Substitutions in a minibinder for Regulator of nucleoside diphosphate kinase

The target is the bacterial Regulator of nucleoside diphosphate kinase: MSRPQILLTVEDYNRLRALLTSRVAQYVSGSERLAELRTELQRARVVESGEVPADVVTMNSIITFRDLDTDELETYMLVYPGDADISKGRLSVLAPIGTAILGFRVGDEVRWGVPVGWRKLRIETLVYQPERGGTDVLAEADLYQSSI

The starting binder: SKIEELRRLTKKFNKEMEREVKNFIKRNAKDGKIDEELAEEVEILRKYYLTKNYPSLLKVARQ

Co-folded model of the target and the binder:
């Protein structure tokens, strides 16, 4: 199925374009998901922050997923690679799960293959979206981690 | 056992990561030297693999 058109702020559009031309992105570009992201970025719509729907996964969003096999919830922040830290729940957008979820909405289901099988997740809650939130995204993420 | 499976997966994933890091360095280092830019890119590549492989480890741990 074709992916809905991705809506991005100009800042994230430019950063994602630059990222996808980097040597690291080229090295891992054999991923089918990353190739799809490149294609979707070419047809992305650049919009103002206020025009991004509140249920859309954007860069620096905090998302709760439901694992559809175990019914467990997991919470992650989708970040640019330099901010990635799996011990703090910060997923690089270059990683398969990050590439797969950008631009999807609450209620969408995401599937992909992993070395030990595959995972099927539903985007359950968009805990934080920068376009609707504060200006210090990493400080906001730290406050969220402290409160749980 | 679950502990043995986690050990095997962690070892497998670390070997994958180090192999790919070595290959990336080989492709991009000048005269085998790692400058600051390449060192930063290597760290990004490690984070990519750690993020890529963590869900599989978590699934086994939660069985």
């Amino acid at each position: 199925m074709s992916r809905p058109q991705i809506l991005l702020t100009v800042e994230d559009y430019n950063r994602l374009r630059a990222l996808l031309t980097s040597r690291v992105a080229q090295y891992v570009s054999g991923s089918e998901r990353l190739a799809e992201l490149r294609t979707e970025l070419q047809r992305a719509r650049v919009v103002e922050s206020g025009e991004v729907p509140a249920d859309v996964v954007t860069m620096n969003s905090i998302i709760t997923f439901r694992d559809l096999d175990t019914d467990e919830l997991e919470t992650y922040m989708l970040v640019y690679p330099g901010d990635a830290d799996i011990s703090k729940g910060r997923l690089s957008v270059l990683a398969p799960i990050g590439t797969a979820i950008l631009g999807f909405r609450v209620g969408d289901e995401v599937r992909w293959g992993v070395p030990v099988g595959w995972r099927k997740l539903r985007i359950e809650t968009l805990v934080y979206q920068p376009e609707r939130g504060g200006t210090d995204v990493l400080a906001e993420a730290d406050l969220y981690q402290s409160s749980i | 056992s679950k502990i043995e499976e986690l050990r095997r997966l962690t070892k497998k994933f670390n070997k994958e990561m180090e192999r790919e890091v070595k290959n990336f360095i080989k492709r991009n280092a000048k005269d085998g030297k790692i400058d600051e830019e390449l060192a930063e890119e290597v760290e990004i590549l490690r984070k990519y693999y750690l993020t890529k492989n963590y869900p599989s480890l978590l699934k086994v741990a939660r069985q």

However plausible they look, all structures and binding effects here are computed, not measured.

1. Which label fits the binder substitution Thr51Ile: beneficial, detrimental or neutral? Beneficial, by prediction. Thr51, in the binder's second helix, rests against the target's Ala95. Isoleucine keeps that contact and also reaches the target's Ile86, Leu91 and Ser92. Trading a hydroxyl for more hydrocarbon probably suits this largely nonpolar patch. The variant becomes the parent, the best design so far, on which the next step is built and judged.

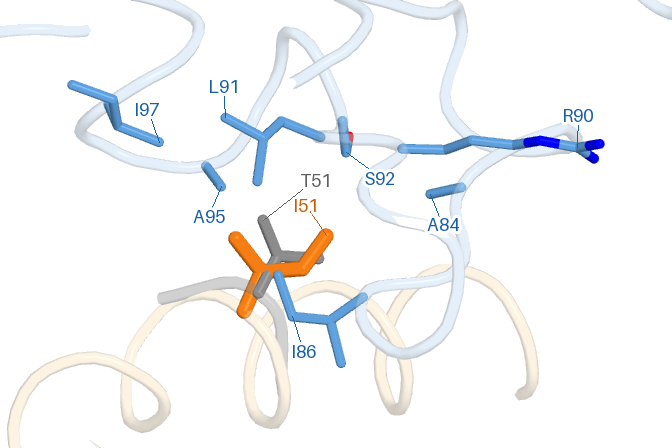
Thr51Ile beside Ile86, Leu91, Ser92 and Ala95, with the old side chain gray, the new one orange and target residues blue. The close-ups each come from a single predicted structure, whose polar contacts are dashed; the discussion ignores those that don't recur across predictions.

2. Suppose Glu20Tyr and Ser56Met are swapped in: would that be an upgrade for binding? No, a predicted downgrade. Glu20, in the binder's first helix, hydrogen-bonds to the target's Tyr27, and tyrosine keeps only the bonding that involves backbone. Met56, like the serine in the second helix, just grazes the target's Pro115. Binder Glu41 and Ile44 also slip off target Arg23 and Val24, respectively. The lost hydrogen bond may matter, but neither substitution is isolated. The parent stays.

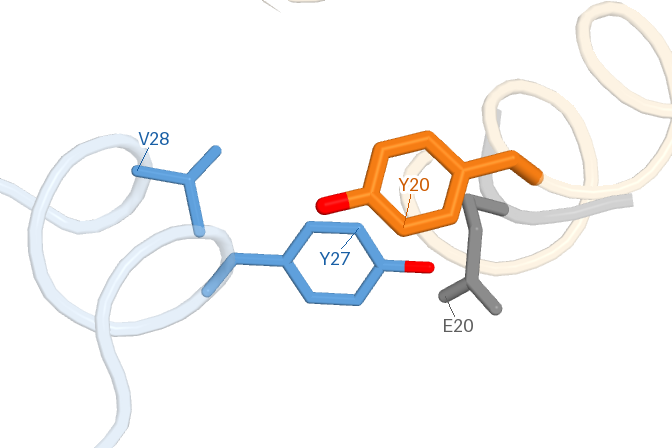
Glu20Tyr with the target's Tyr27 and Val28.

3. Do Tyr48Leu and Lys52Ile affect how the binder binds? They seem to: predicted binding weakens sharply, and the variant cannot be placed reliably on the target. In the parent's second helix, Tyr48 lies against the target's Val28, Leu94, Ala95 and Pro96, while Lys52 only brushes Pro96. Losing the broad aromatic ring is the likelier cause, though the pair cannot be separated. Neither is kept.

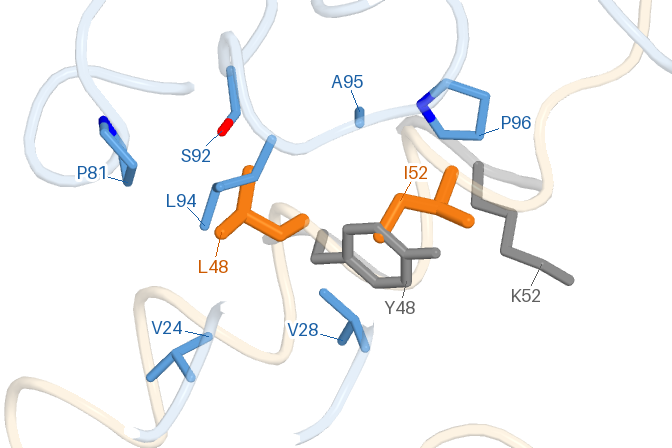
Tyr48Leu and Lys52Ile laid onto the parent's pose, near the target's Val28, Leu94, Ala95 and Pro96.

4. Frankly, is Phe24His bad news for binding? Yes, predicted binding suffers badly. From the binder's first helix, Phe24 covers the target's Arg23, Val24 and Tyr27, whereas histidine holds only Tyr27. A new hydrogen bond from binder Asn28 to target Arg23 does not make up for it. This face of the target's helix apparently wants the larger, less polar ring, and Phe24 stays.

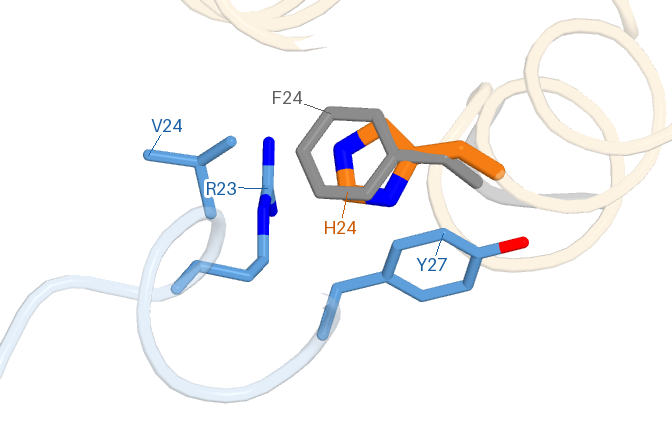
Phe24His with the target's Arg23, Val24 and Tyr27.

5. Is Glu41Ala best called beneficial, detrimental or neutral? Strongly detrimental in the prediction, which finds no trustworthy binding arrangement. Glu41, in the binder's second helix, forms a salt bridge with the target's Arg23 and leans on both Arg23 and Val24. Alanine has neither the charge nor the reach, which suggests that this pairing helps anchor the binder. The substitution is dropped.

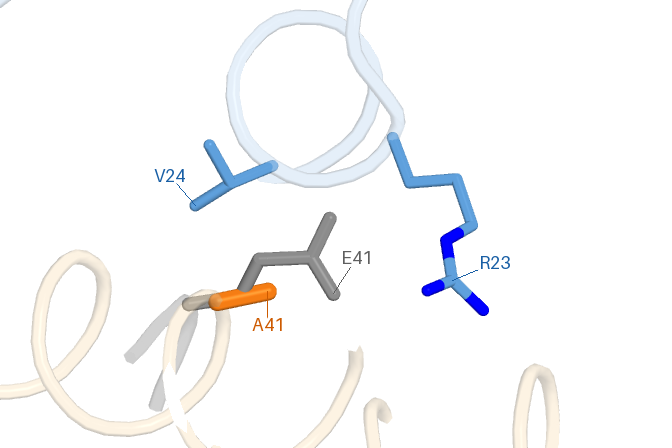
Glu41Ala with the target's Arg23 and Val24.

6. If Glu20Arg and Arg62Lys go in together, is that an upgrade? No, a large predicted downgrade, with the binder's position left uncertain. Arginine reverses the charge of the residue that hydrogen-bonds to the target's Tyr27. Near the end of the second helix, lysine keeps the positive charge with which Arg62 pairs with the target's Glu72 and Glu74. The reversal is the more drastic change and so the stronger suspect, but it is not tested alone. The parent is unchanged.

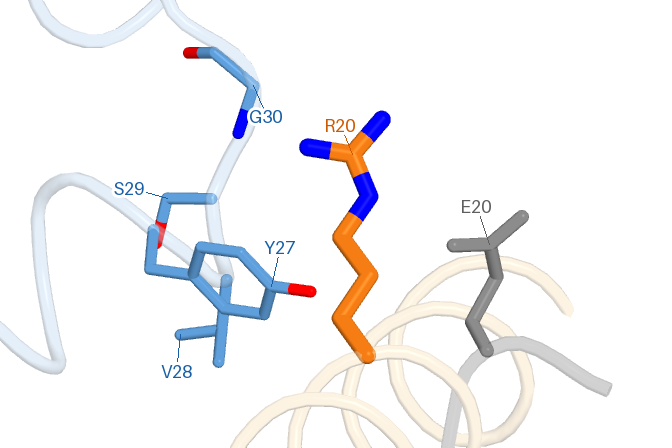
Glu20Arg near the target's Tyr27, Val28, Ser29 and Gly30.

7. Does Leu58Arg affect binding? It doesn't appear to in the model. Leu58, in the binder's second helix, only skims the target's Glu74 and Arg119. Arginine forms salt bridges with the target's Glu72 and Glu74, but sits close to the like charge of Arg119. Meanwhile binder Arg62 gives up its own bridge to Glu74 and its closeness to Arg119. The interactions seem mostly to change hands, and the parent keeps Leu58.

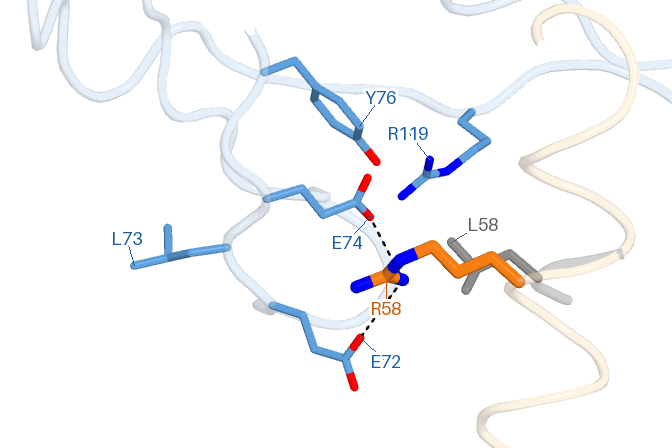
Leu58Arg with the target's Glu72, Glu74 and Arg119.

8. Are Asn28Ala and Pro55Ile bad news? Yes, predicted binding suffers heavily. Asn28, in the first helix, rests on the target's Arg23, which alanine hardly reaches. Pro55, in the second, sits against the target's Trp112, Val114 and Arg119, while isoleucine merely brushes Ile97. Binder Ile51 also loses target Ala95, though binder Asp35 gains a salt bridge to Arg23. Poorer packing at either site could be responsible, and both substitutions are discarded.

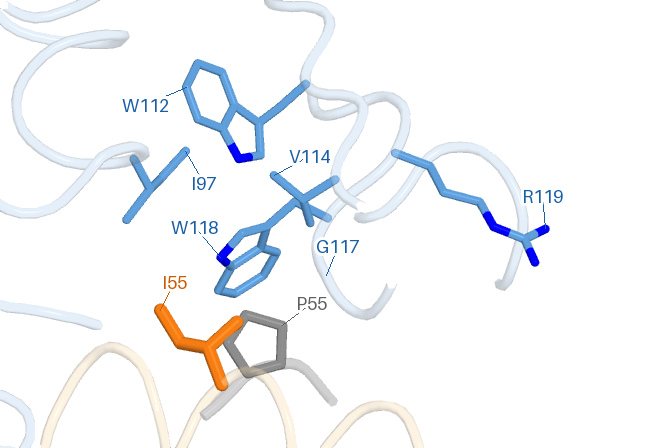
Pro55Ile among the target's Ile97, Trp112, Val114 and Arg119.

9. What label suits Glu37Asp with Leu58Glu: beneficial, detrimental or neutral? Detrimental, by a wide computed margin. Binder position 37, in the second helix, is at the fringe of target Arg23 with either acid. Glu58 makes no lasting target contact, perhaps because the target's Glu74 repels it. Elsewhere the binder's Tyr48, Ile51 and Arg62 lose their respective contacts with target Ala95, Ser92 and Glu74. Neither substitution can be blamed alone, and the parent stands.

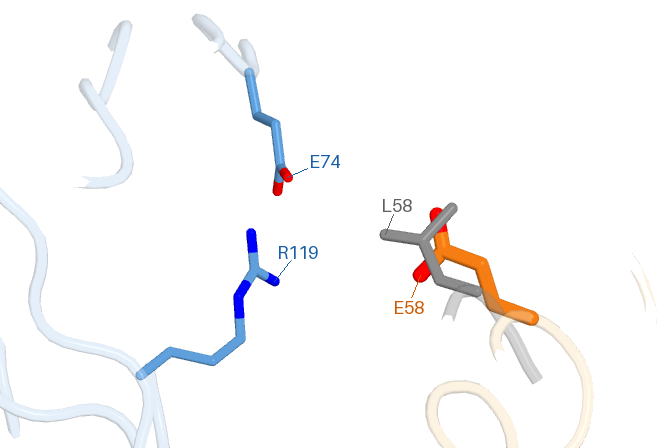
Leu58Glu with the target's Glu74 and Arg119.

10. Suppose the binder takes Leu38Met and Ser56Arg: would binding get an upgrade? No, the model gives a downgrade. Both sit in the second helix. Methionine, like leucine, scarcely meets the target's Arg23. Arginine settles against the target's Val116, where serine only grazed Pro115. These contacts do not explain the decline, and the pair is not carried forward.

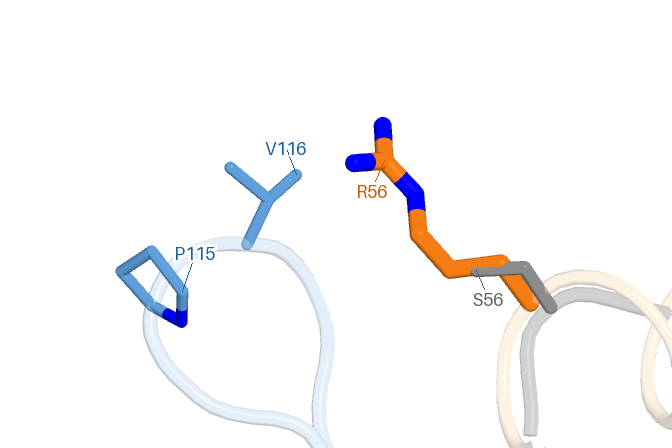
Ser56Arg with the target's Pro115 and Val116.

11. Do Asn28Asp and Leu45Met make a difference to binding? They seem to: computed binding weakens greatly. Despite its complementary charge, Asp28 has less contact with the target's Arg23 than asparagine does, and it is binder Glu37 that gains a salt bridge there. Met45, in the second helix, lies against the target's Tyr27 just as leucine does. The contacts hardly account for so large a loss. The parent remains.

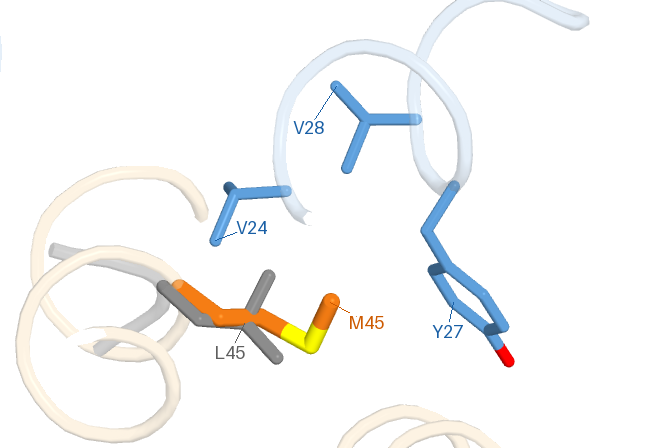
Leu45Met with the target's Val24, Tyr27 and Val28.

12. Honestly, is Leu38Asp with Pro55Ile bad news? Yes, predicted binding falls a long way. Asp38 turns a glancing contact with the target's Arg23 into a salt bridge, and binder Asn28 adds a backbone hydrogen bond to that arginine. Ile55 touches the target's Ile97 and Trp112 but gives up Val114 and Arg119. Pro55Ile is shared with step 8, so its branched shape may fit poorly here, although it is never tried alone. Neither substitution is retained.

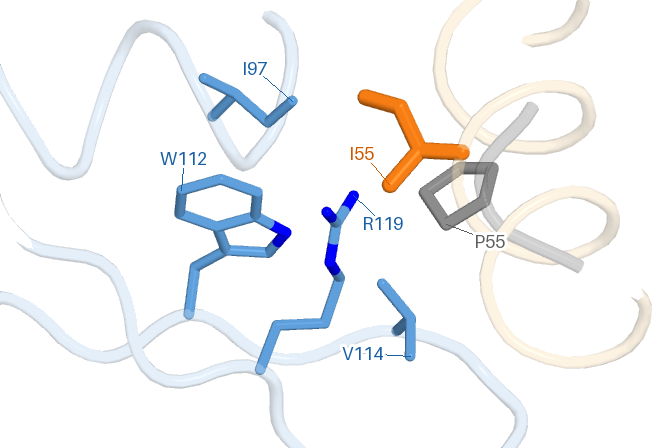
Pro55Ile beside the target's Ile97, Trp112, Val114 and Arg119.

13. Should Glu41Asp with Pro55Phe be labelled beneficial, detrimental or neutral? Beneficial, the prediction says. The shorter Asp41 preserves the salt bridge to the target's Arg23 and the contact with Val24. Phe55 leaves the target's Val114 and Arg119, keeps Trp112 and spreads across Tyr76, Ile86, Leu91 and Ile97. Binder Lys59 now meets target Val116 and Arg119, and binder Arg62 gains a salt bridge to target Asp67. An aromatic ring filling a hydrophobic hollow is a plausible explanation, but the credit belongs to the pair. This variant becomes the parent.

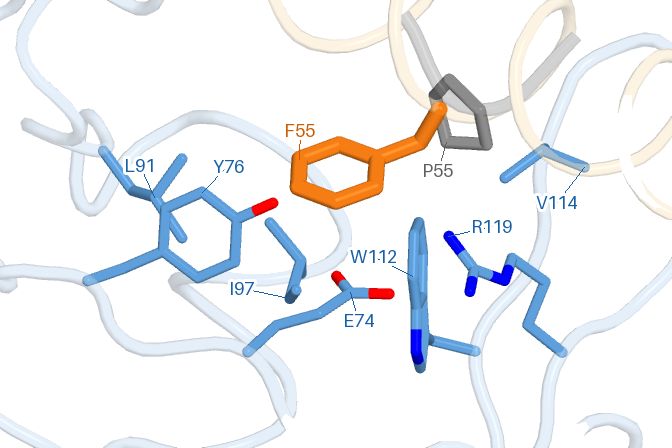
Pro55Phe among the target's Tyr76, Leu91, Ile97 and Trp112.

14. Would swapping in Glu20Gln and Asp41Lys be an upgrade? No, a steep predicted downgrade, with no dependable placement of the binder. Glutamine removes the charge beside the target's Tyr27 but can still hydrogen-bond. Lysine puts a positive charge where Asp41 pairs with the target's Arg23. Repulsion there is the likely cause, in keeping with the loss of the acid in step 5. The parent is kept.

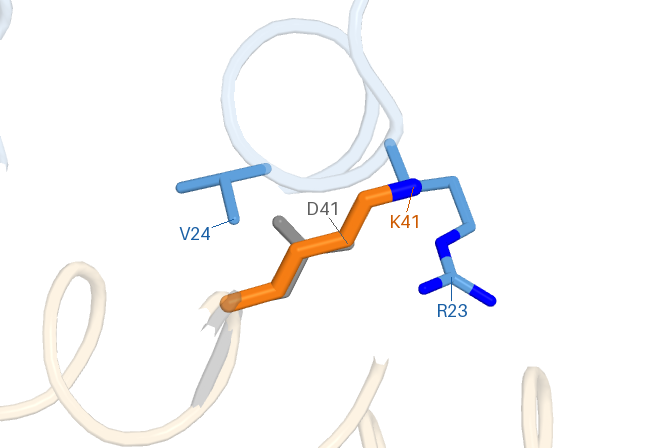
Asp41Lys laid onto the parent's pose, next to the target's Arg23 and Val24.

15. Do Glu20Gln and Asn28Tyr alter how well the binder binds? They don't appear to, going by the prediction. Gln20 reproduces glutamate's hydrogen bonds and packing with the target's Tyr27, and Tyr28 rests on the target's Arg23 as asparagine does. Binder Asn23 loses a hydrogen bond to Tyr27 at no evident cost. Position 20 thus seems not to need a charge, which further implicates Asp41Lys in step 14. The parent stays.

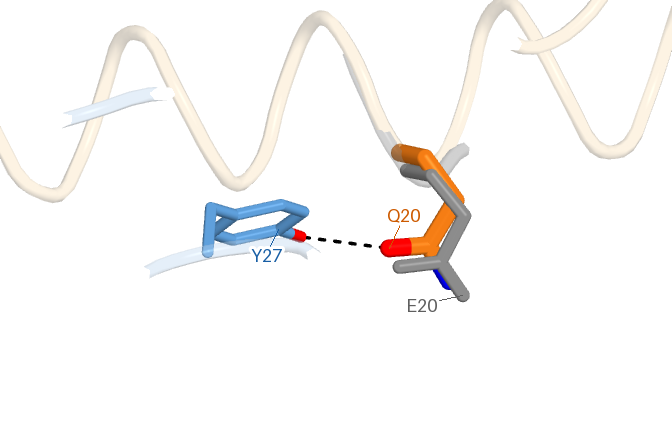
Glu20Gln with the target's Tyr27.

16. Is the pair Lys47Glu and Ile51Phe bad news? Yes, modelled binding suffers. Lys47, in the second helix, hydrogen-bonds to the backbone of the target's Gly82 and Ala84. Glutamate cannot donate such bonds and only skirts that loop. Phe51 keeps isoleucine's contacts and adds the target's Ala84 and Arg90, but binder Asn23 and Arg62 lose their respective links to target Tyr27 and Asp67. The lost backbone bonds may outweigh the extra packing, or the ring may be too bulky. Both substitutions are dropped.

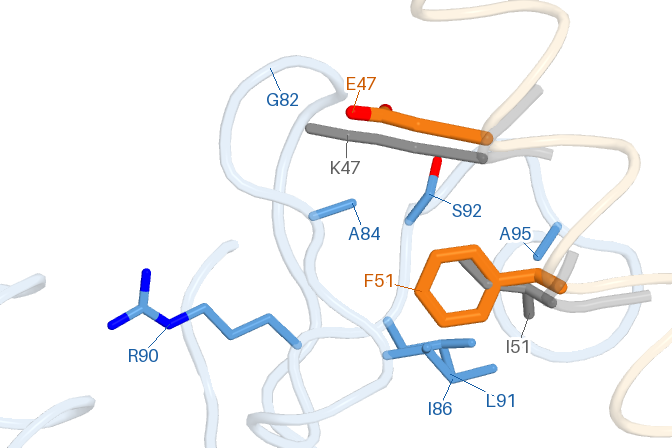
Lys47Glu and Ile51Phe near the target's Gly82, Ala84, Ile86, Arg90 and Leu91.

17. Which describes Asn28Tyr with Arg62Asn: beneficial, detrimental or neutral? Neutral, as computed. Tyr28 maintains the contact with the target's Arg23, and binder Asn23 again loses its bond to target Tyr27. Asn62 keeps only a contact with the target's Thr70, surrendering salt bridges to Asp67, Glu72 and Glu74 but escaping the like charge of Arg119. With no net gain, the parent stands.

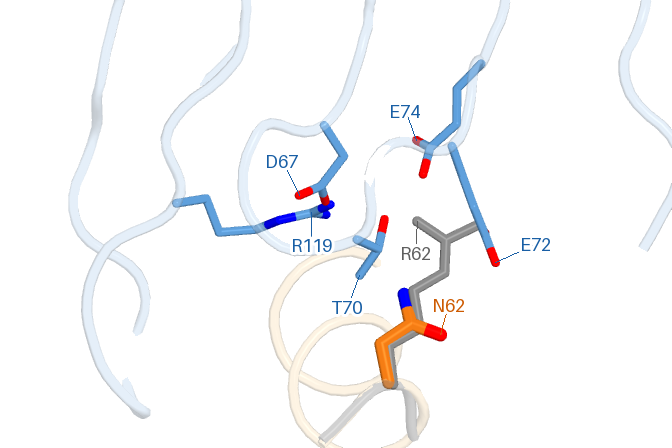
Arg62Asn near the target's Asp67, Thr70, Glu72, Glu74 and Arg119.

18. Suppose Asn28Tyr goes in by itself: is that an upgrade? No, the prediction is more of a wash. Tyrosine lies against the target's Arg23 in asparagine's place, and the bond from binder Asn23 to target Tyr27 disappears. The larger side chain finds no new partner, which may be why it adds nothing. The parent keeps Asn28.

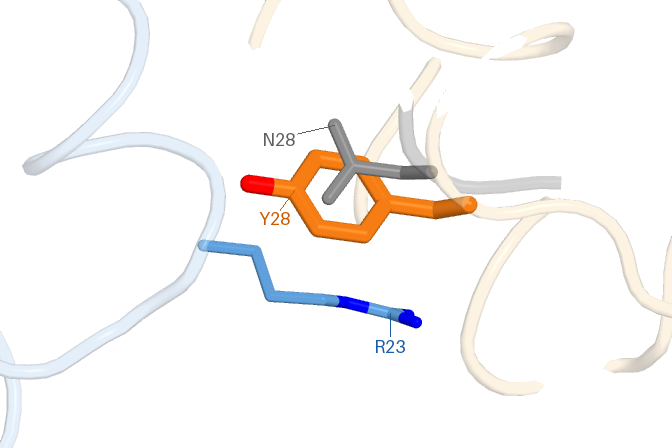
Asn28Tyr with the target's Arg23.

19. Does Arg62Asn alone affect binding? It doesn't appear to in the model. Asparagine again touches only the target's Thr70, without arginine's salt bridges to Asp67, Glu72 and Glu74. Those bridges may be worth little at the binder's exposed end, or their loss may be offset by relief of repulsion from target Arg119. The parent keeps Arg62.

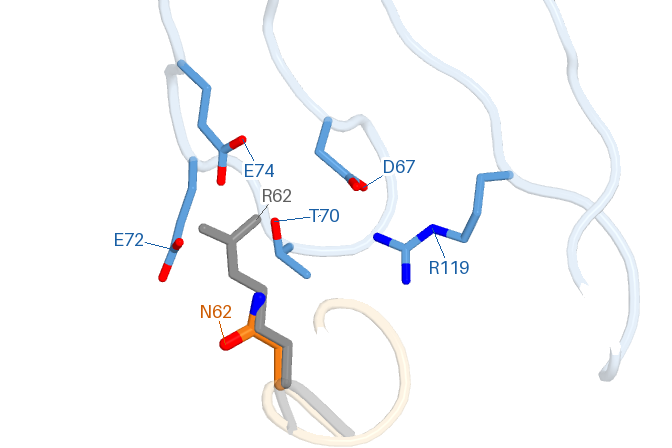
Arg62Asn with the target's Asp67, Thr70, Glu72, Glu74 and Arg119.

The best design overall is the one from step 13, carrying Glu41Asp, Thr51Ile and Pro55Phe. It is predicted to bind far better than the starting binder, with a confidently modelled interface: SKIEELRRLTKKFNKEMEREVKNFIKRNAKDGKIDEELAEDVEILRKYYLIKNYFSLLKVARQ

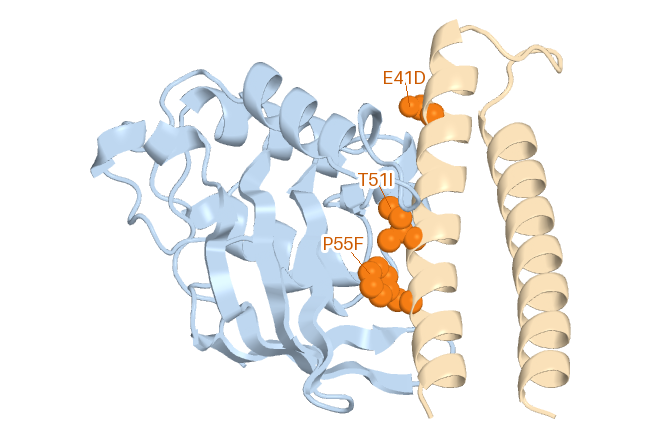
The final complex, with the target pale blue, the binder pale orange and the side chains that differ from the start as orange spheres.

What does this target want from a binder? Around the target's Arg23, Val24 and Tyr27, the predictions favor an acid at binder position 41, phenylalanine at 24 and a hydrogen-bonding glutamate or glutamine at 20. Along the target's nonpolar surface, they favor isoleucine at 51 against Ile86, Leu91 and Ala95. On evidence from paired substitutions, they also favor tyrosine at 48 against Val28, Leu94 and Pro96, phenylalanine at 55 against Tyr76, Ile97 and Trp112, and lysine at 47 for the backbone of Gly82 and Ala84.

The predictions argue against alanine or lysine at binder position 41 and histidine at 24, and less directly against isoleucine at 55, glutamate at 58, and arginine or tyrosine at 20. Tyrosine at 28 and asparagine at 62 are tolerated. Extra salt bridges around the edge bring no predicted gain on their own, so the better prospect is to keep the pairing with target Arg23 and fit the hydrophobic surface closely.